Client: The target is the small subunit of assimilatory nitrite reductase (NAD(P)H) from Pseudomonadota.

Target sequence: MKDWTAVCSLDELPRLGARRVARARGMPVALFRTGDDRVFALLDRCPHKGGPLSQGIVYGDGVACPLHNQTISLADGHARAPDEGCTPTFACKLEDGRVWLDAEELAAKALDLQAPVAGPCAKAQA

Starting nanobody, numbered sequentially along its chain: QVQLQESGGGLVMTGGSLRLSCAVSGRLSSPSTMAWFRQAPGKEREFVSGMLWGVEITYSADSVKDRFTISRDKTKNTVYLQMNSLKPEDTAVYYCAALEEFILEPTTDPDEYDYWGQGTQVTVSS

Consultant: Every structure and binding outcome here is computed, not measured.

Client: What does P31D+S32N+I103V+L104F do?

Consultant: Predicted affinity is much lower, with no reliable binding pose. In the template, meaning the best design so far, CDR3's Leu104 rests against target Val21 and Leu106, while the other swapped residues only graze the target. Phenylalanine may fit that hydrophobic patch poorly, but no swap is isolated.

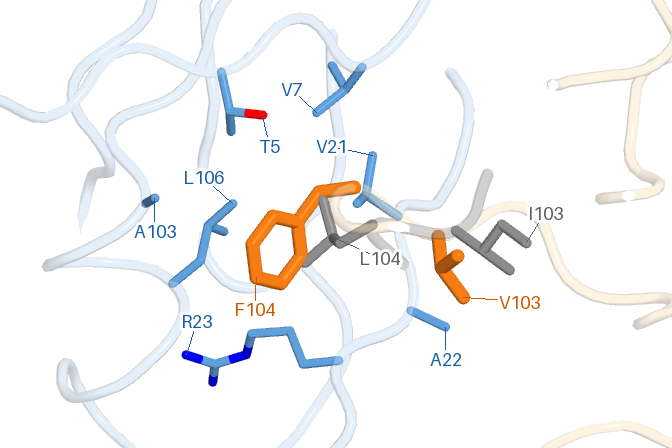
L104F and I103V near target Val21, Ala22 and Leu106, with old side chains gray, new ones orange and target residues blue. The close-ups each come from a single predicted structure, whose polar contacts are dashed; a bond that most other predictions lack is treated as absent in the text.

Client: How about G54L+V55Y in CDR2?

Consultant: This gives far lower predicted affinity and no dependable pose. The template's Gly54 hydrogen-bonds through its backbone to target Glu12, and its Val55 lies against target Cys8 and Arg98. Bulkier side chains may obstruct that close approach.

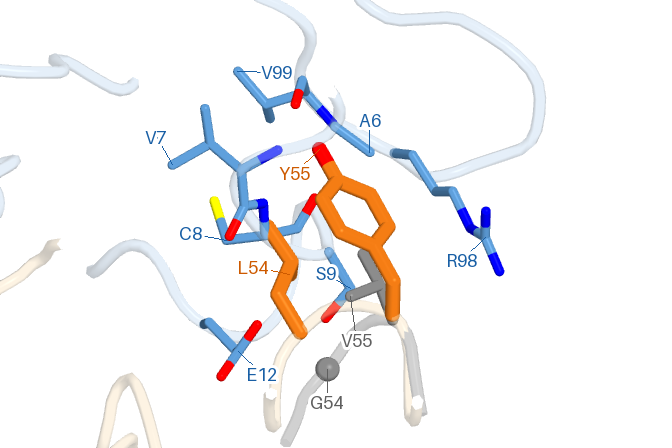
V55Y and G54L laid onto the template's pose, near target Cys8, Glu12 and Arg98.

Client: And S30D+S32A+G54P+F102L?

Consultant: Predicted affinity falls sharply, and placement is uncertain. The template's Phe102 fills a largely hydrophobic pocket formed by target Val7, Cys8, Glu12, Leu13, Arg19, Val21 and Leu31. Leucine may underfill it, while proline at binder position 54 removes a backbone hydrogen-bond donor.

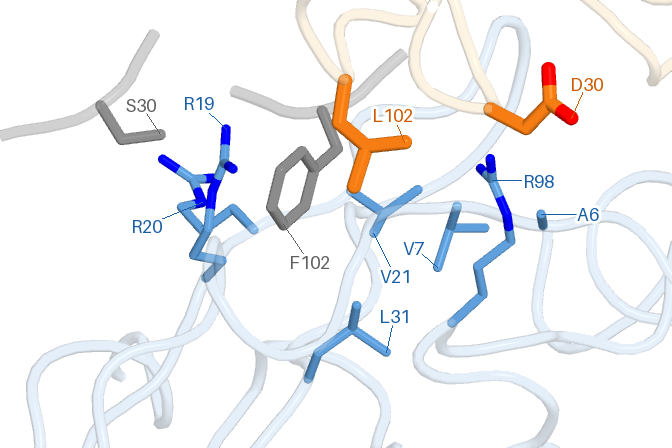
F102L and S30D with target Val7, Arg19, Val21 and Leu31.

Client: What happens with G54K+F102S?

Consultant: Predicted affinity is lower, and the nanobody sits differently. Its Lys54 forms a salt bridge with target Asp3, but its small, polar Ser102 makes no lasting contact. The new charge pair apparently cannot replace the original anchoring.

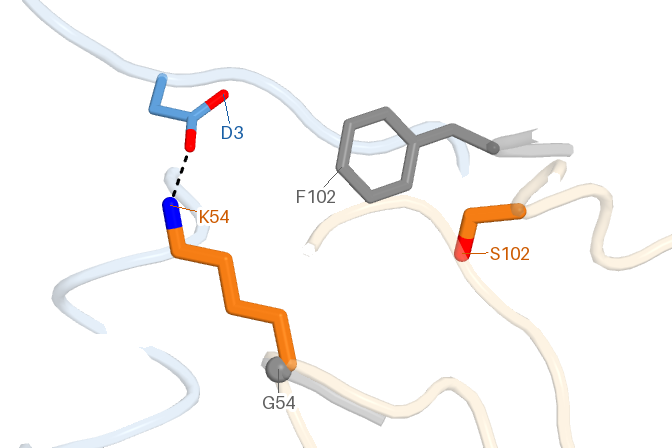
F102S and G54K with target Asp3, the old binder laid onto the new pose.

Client: What about L28T+V55L+E56G+I57T?

Consultant: Predicted affinity is higher, so this design becomes the template. Its Leu55 keeps valine's contacts with target Cys8 and Arg98 and also reaches Ala6 and Val7. The other swapped positions make no steady contact before or after, so leucine's reach is a plausible but unproven cause.

Elsewhere, binder Glu100 gains a salt bridge to target Arg19, although binder Ser30 loses its hydrogen bond to that arginine and binder Arg27 brings a like charge near it. The binder's Leu104 also leaves target Val21.

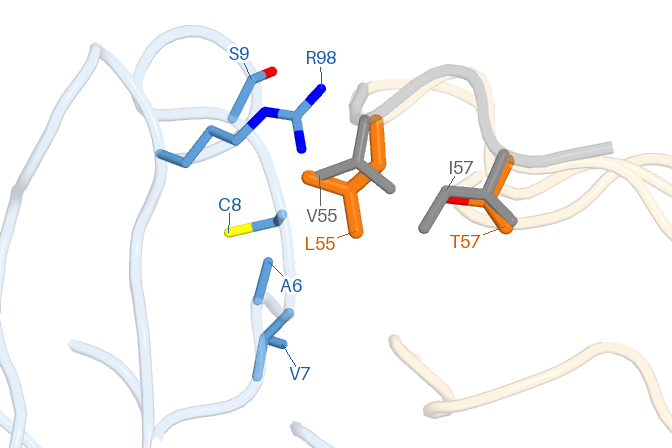
V55L and I57T near target Ala6, Val7, Cys8 and Arg98.

Client: How does S30T+P31E+G54A+E101I fare?

Consultant: It has much lower predicted affinity and no trustworthy pose. Isoleucine cannot keep binder Glu101's salt bridge to target Arg20, and the new Glu31 might repel target Glu12. Alanine may also disturb the binder's backbone contact at position 54.

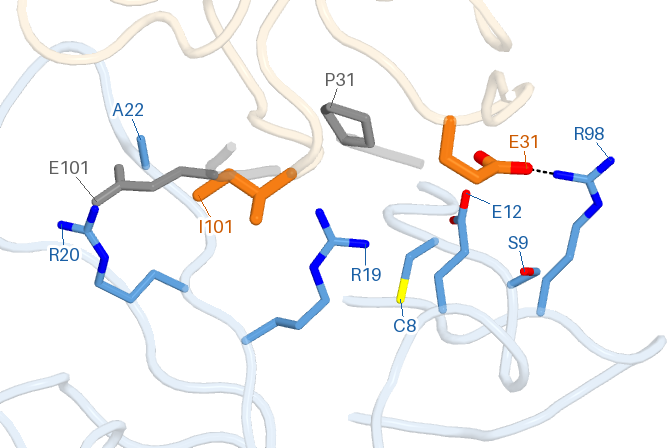
E101I and P31E with target Glu12, Arg19, Arg20 and Ala22.

Client: And F102I+T107V?

Consultant: Predicted affinity drops. Binder Ile102 preserves the backbone hydrogen bonds to target Arg20 and Ala22, but loses the ring's contacts with Val7, Glu12, Leu13 and Leu31. The salt bridge to target Arg20 goes too. Binder position 107 has no steady contact either way, which points to poorer pocket filling.

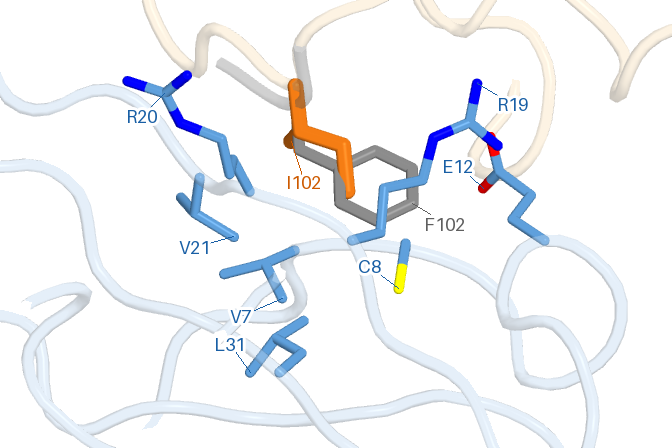
F102I among target Val7, Cys8, Arg19, Val21 and Leu31.

Client: What does S32A+I103V do?

Consultant: It raises predicted affinity, and both swaps join the template. Binder Ala32 skims target Glu12 and Arg19 as serine does, while binder Val103 brushes target Ala22, where isoleucine has no steady contact. Such faint contacts do not explain the gain.

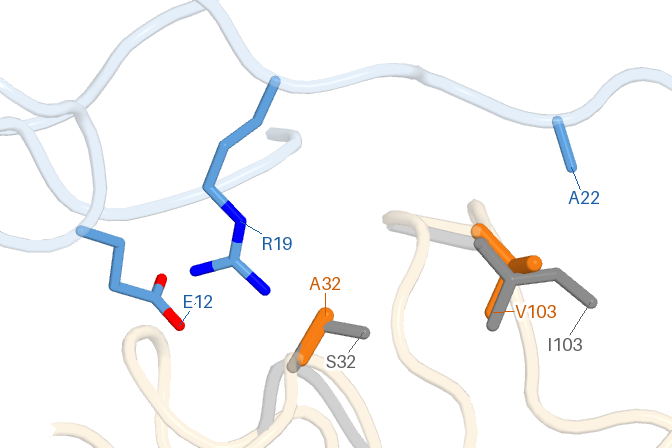
S32A and I103V beside target Glu12, Arg19 and Ala22.

Client: How about W53Y+E100D+F102Y+L104V?

Consultant: Predicted affinity is far lower, with no clear pose. Tyrosine at binder position 102 would bring a hydroxyl into a mostly nonpolar pocket. The shorter Asp100 and Val104 might struggle to reach their target partners, Arg19 for the acid and Thr5 and Leu106 for the valine. Any of these could contribute.

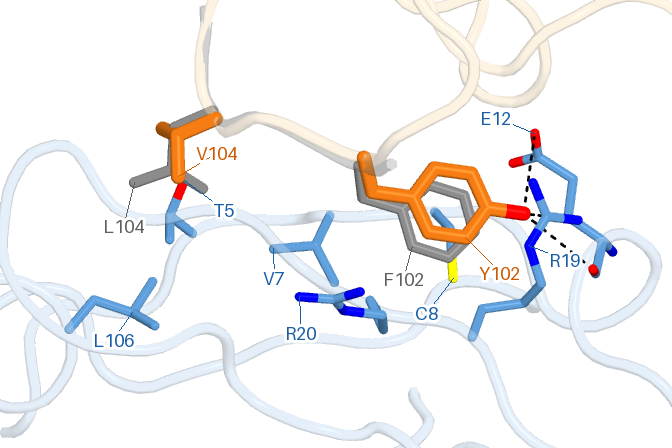
F102Y and L104V with target Thr5, Val7, Arg19 and Leu106.

Client: What comes of A32S+T33D+F102I+D111E?

Consultant: The result is lower predicted affinity. Binder Ile102 falls short of target Glu12, Leu13 and Leu31, and binder Glu100 loses its salt bridge. Neither new acid finds a steady partner, and added packing by binder Trp53 and Leu104 apparently fails to compensate.

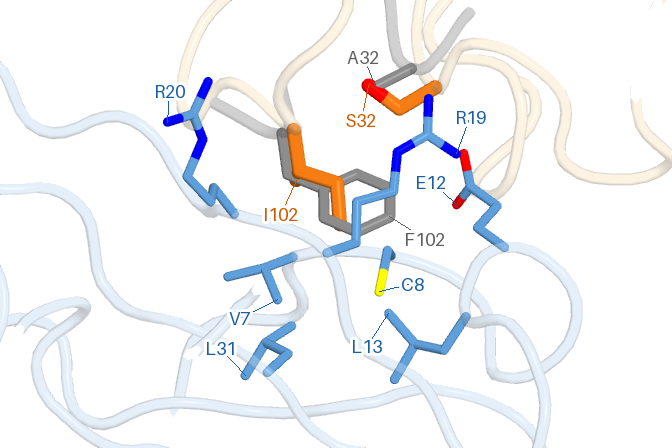
F102I and A32S near target Glu12, Leu13, Arg19 and Leu31.

Client: And S29L+A32S+F102I+T107V?

Consultant: Predicted affinity is lower than the template's. Binder Leu29 gains contact with target Pro14, and binder Lys74 pairs with target Asp11. Yet Ile102 again misses target Glu12, Leu13 and Leu31, suggesting that the pocket matters more than these peripheral gains.

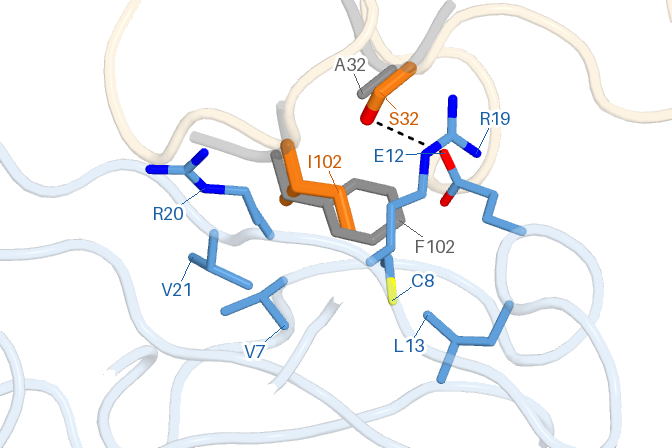
F102I and A32S with target Val7, Glu12, Leu13 and Val21.

Client: What about R27H+G54P?

Consultant: Predicted affinity falls steeply, leaving no reliable pose. Replacing binder Arg27 should ease repulsion from target Arg19, so suspicion falls on proline. It restricts the backbone and lacks the amide hydrogen that glycine can offer target Glu12.

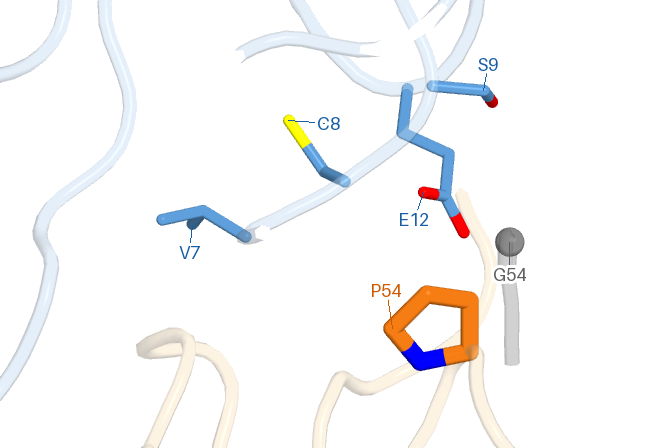
G54P beside target Cys8, Ser9 and Glu12.

Client: How does S29F+P31I+A32S+F102I compare?

Consultant: Its predicted affinity is much lower. The binder's new Phe29 and Ile31 only graze the target, while its Ile102 packs against just Cys8, Arg19 and Val21 in the pocket and loses the backbone bond to target Arg20. Binder Gly54's hydrogen bond and Glu100's salt bridge also vanish, so several losses may add up.

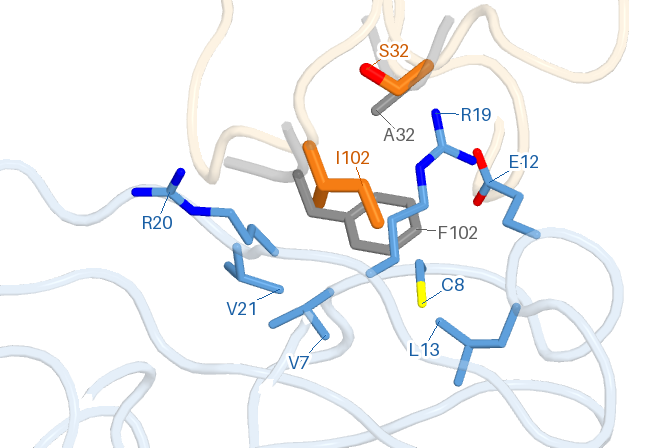
F102I and A32S near target Cys8, Arg19, Arg20 and Val21.

Client: And S30E+A32R+L55G+F102M?

Consultant: Far lower predicted affinity follows, and the pose is unresolved. Glycine removes the binder side chain covering target Ala6, Val7, Cys8 and Arg98, and flexible methionine replaces the pocket's ring. Binder Arg32 could also repel target Arg19, but these effects cannot be separated.

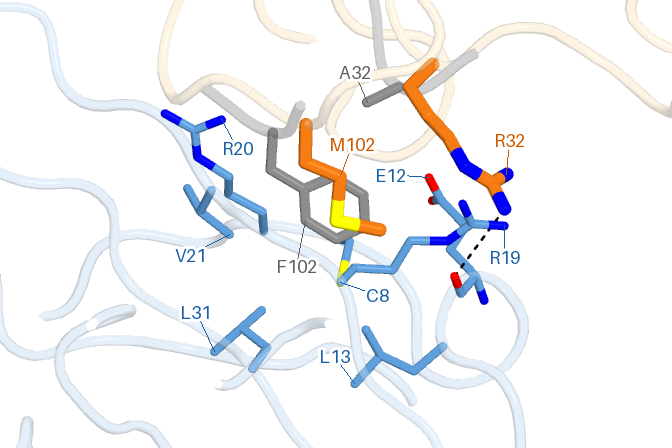
F102M and A32R with target Glu12, Leu13, Arg19 and Leu31.

Client: What happens with W53L+F102L?

Consultant: Predicted affinity goes down. Binder Leu102 keeps the backbone bonds but packs against only target Cys8, Arg19 and Val21, so hydrophobicity alone seems insufficient. Binder positions 53 and 54 lose, respectively, a faint contact and a hydrogen bond with target Glu12, and the salt bridge to target Arg19 disappears.

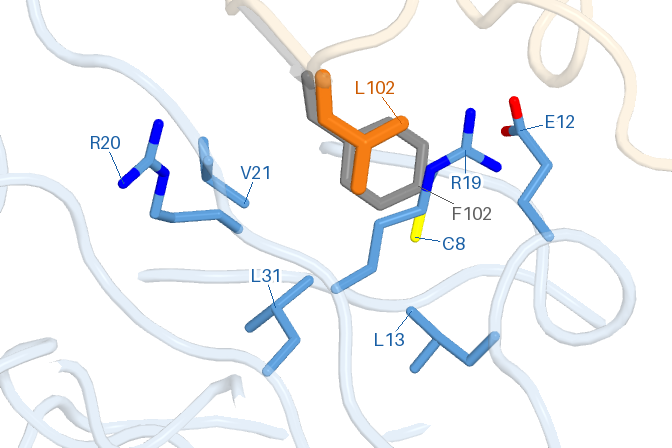
F102L among target Cys8, Leu13, Arg19, Val21 and Leu31.

Client: How about P31I+F102I?

Consultant: This lowers predicted affinity. Binder Ile31 remains marginal to the interface, like proline, while Ile102 gives up target Val7, Glu12, Leu13 and Leu31. Binder Ser30 regains its hydrogen bond, but Gly54's bond and Glu100's salt bridge are lost. An underfilled pocket is again a likely contributor.

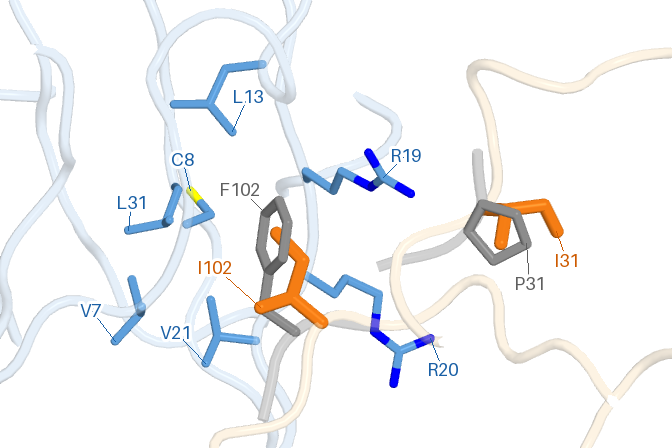
F102I and P31I near target Val7, Leu13, Arg19 and Leu31.

Client: And V103I+L104F?

Consultant: Predicted affinity is much lower, and the contacts do not show why. Binder Phe104 meets target Thr5 and Leu106 just as leucine does, and position 103 stays peripheral. Earlier templates tolerate Ile103, whereas both designs with Phe104 fare badly, making the ring the likelier cause.

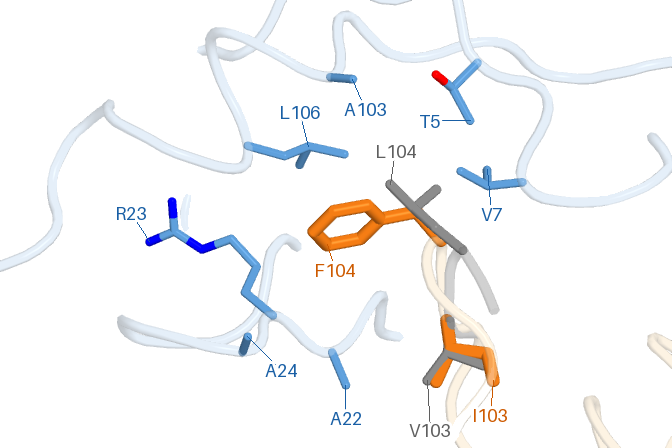
L104F and V103I with target Thr5, Val7, Ala22 and Leu106.

Client: Which design is best overall?

Consultant: The one carrying L28T+S32A+V55L+E56G+I57T+I103V, whose predicted affinity is far higher than the starting nanobody's and whose interface is confidently modelled.

Its sequence: QVQLQESGGGLVMTGGSLRLSCAVSGRTSSPATMAWFRQAPGKEREFVSGMLWGLGTTYSADSVKDRFTISRDKTKNTVYLQMNSLKPEDTAVYYCAALEEFVLEPTTDPDEYDYWGQGTQVTVSS

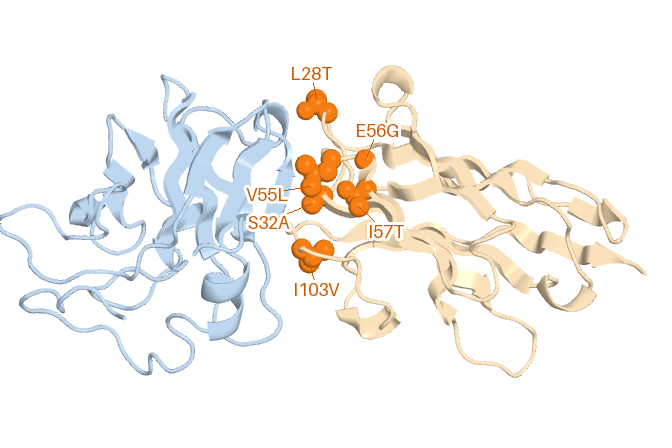
The whole final complex, with the target pale blue, the binder pale orange and side chains that differ from the start as orange spheres.

Client: So what does this target want from a binder?

Consultant: The predictions favor phenylalanine at binder position 102, reaching target Leu13 and Leu31 while its backbone pairs with target Arg20 and Ala22. Beside it, they favor binder Glu100 and Glu101, matching target Arg19 and Arg20, and a medium aliphatic Leu104 against target Thr5 and Leu106. In CDR2, they favor Gly54 for the backbone bond to target Glu12, and Leu55 across target Ala6, Val7, Cys8 and Arg98. Binder Ala32 and Val103 are favored as a pair, for unclear reasons.

They argue against replacing binder Phe102 or Gly54, putting a ring at 104, or trading the central salt bridges for peripheral contacts. Because every design combines swaps, each single-position preference remains an inference.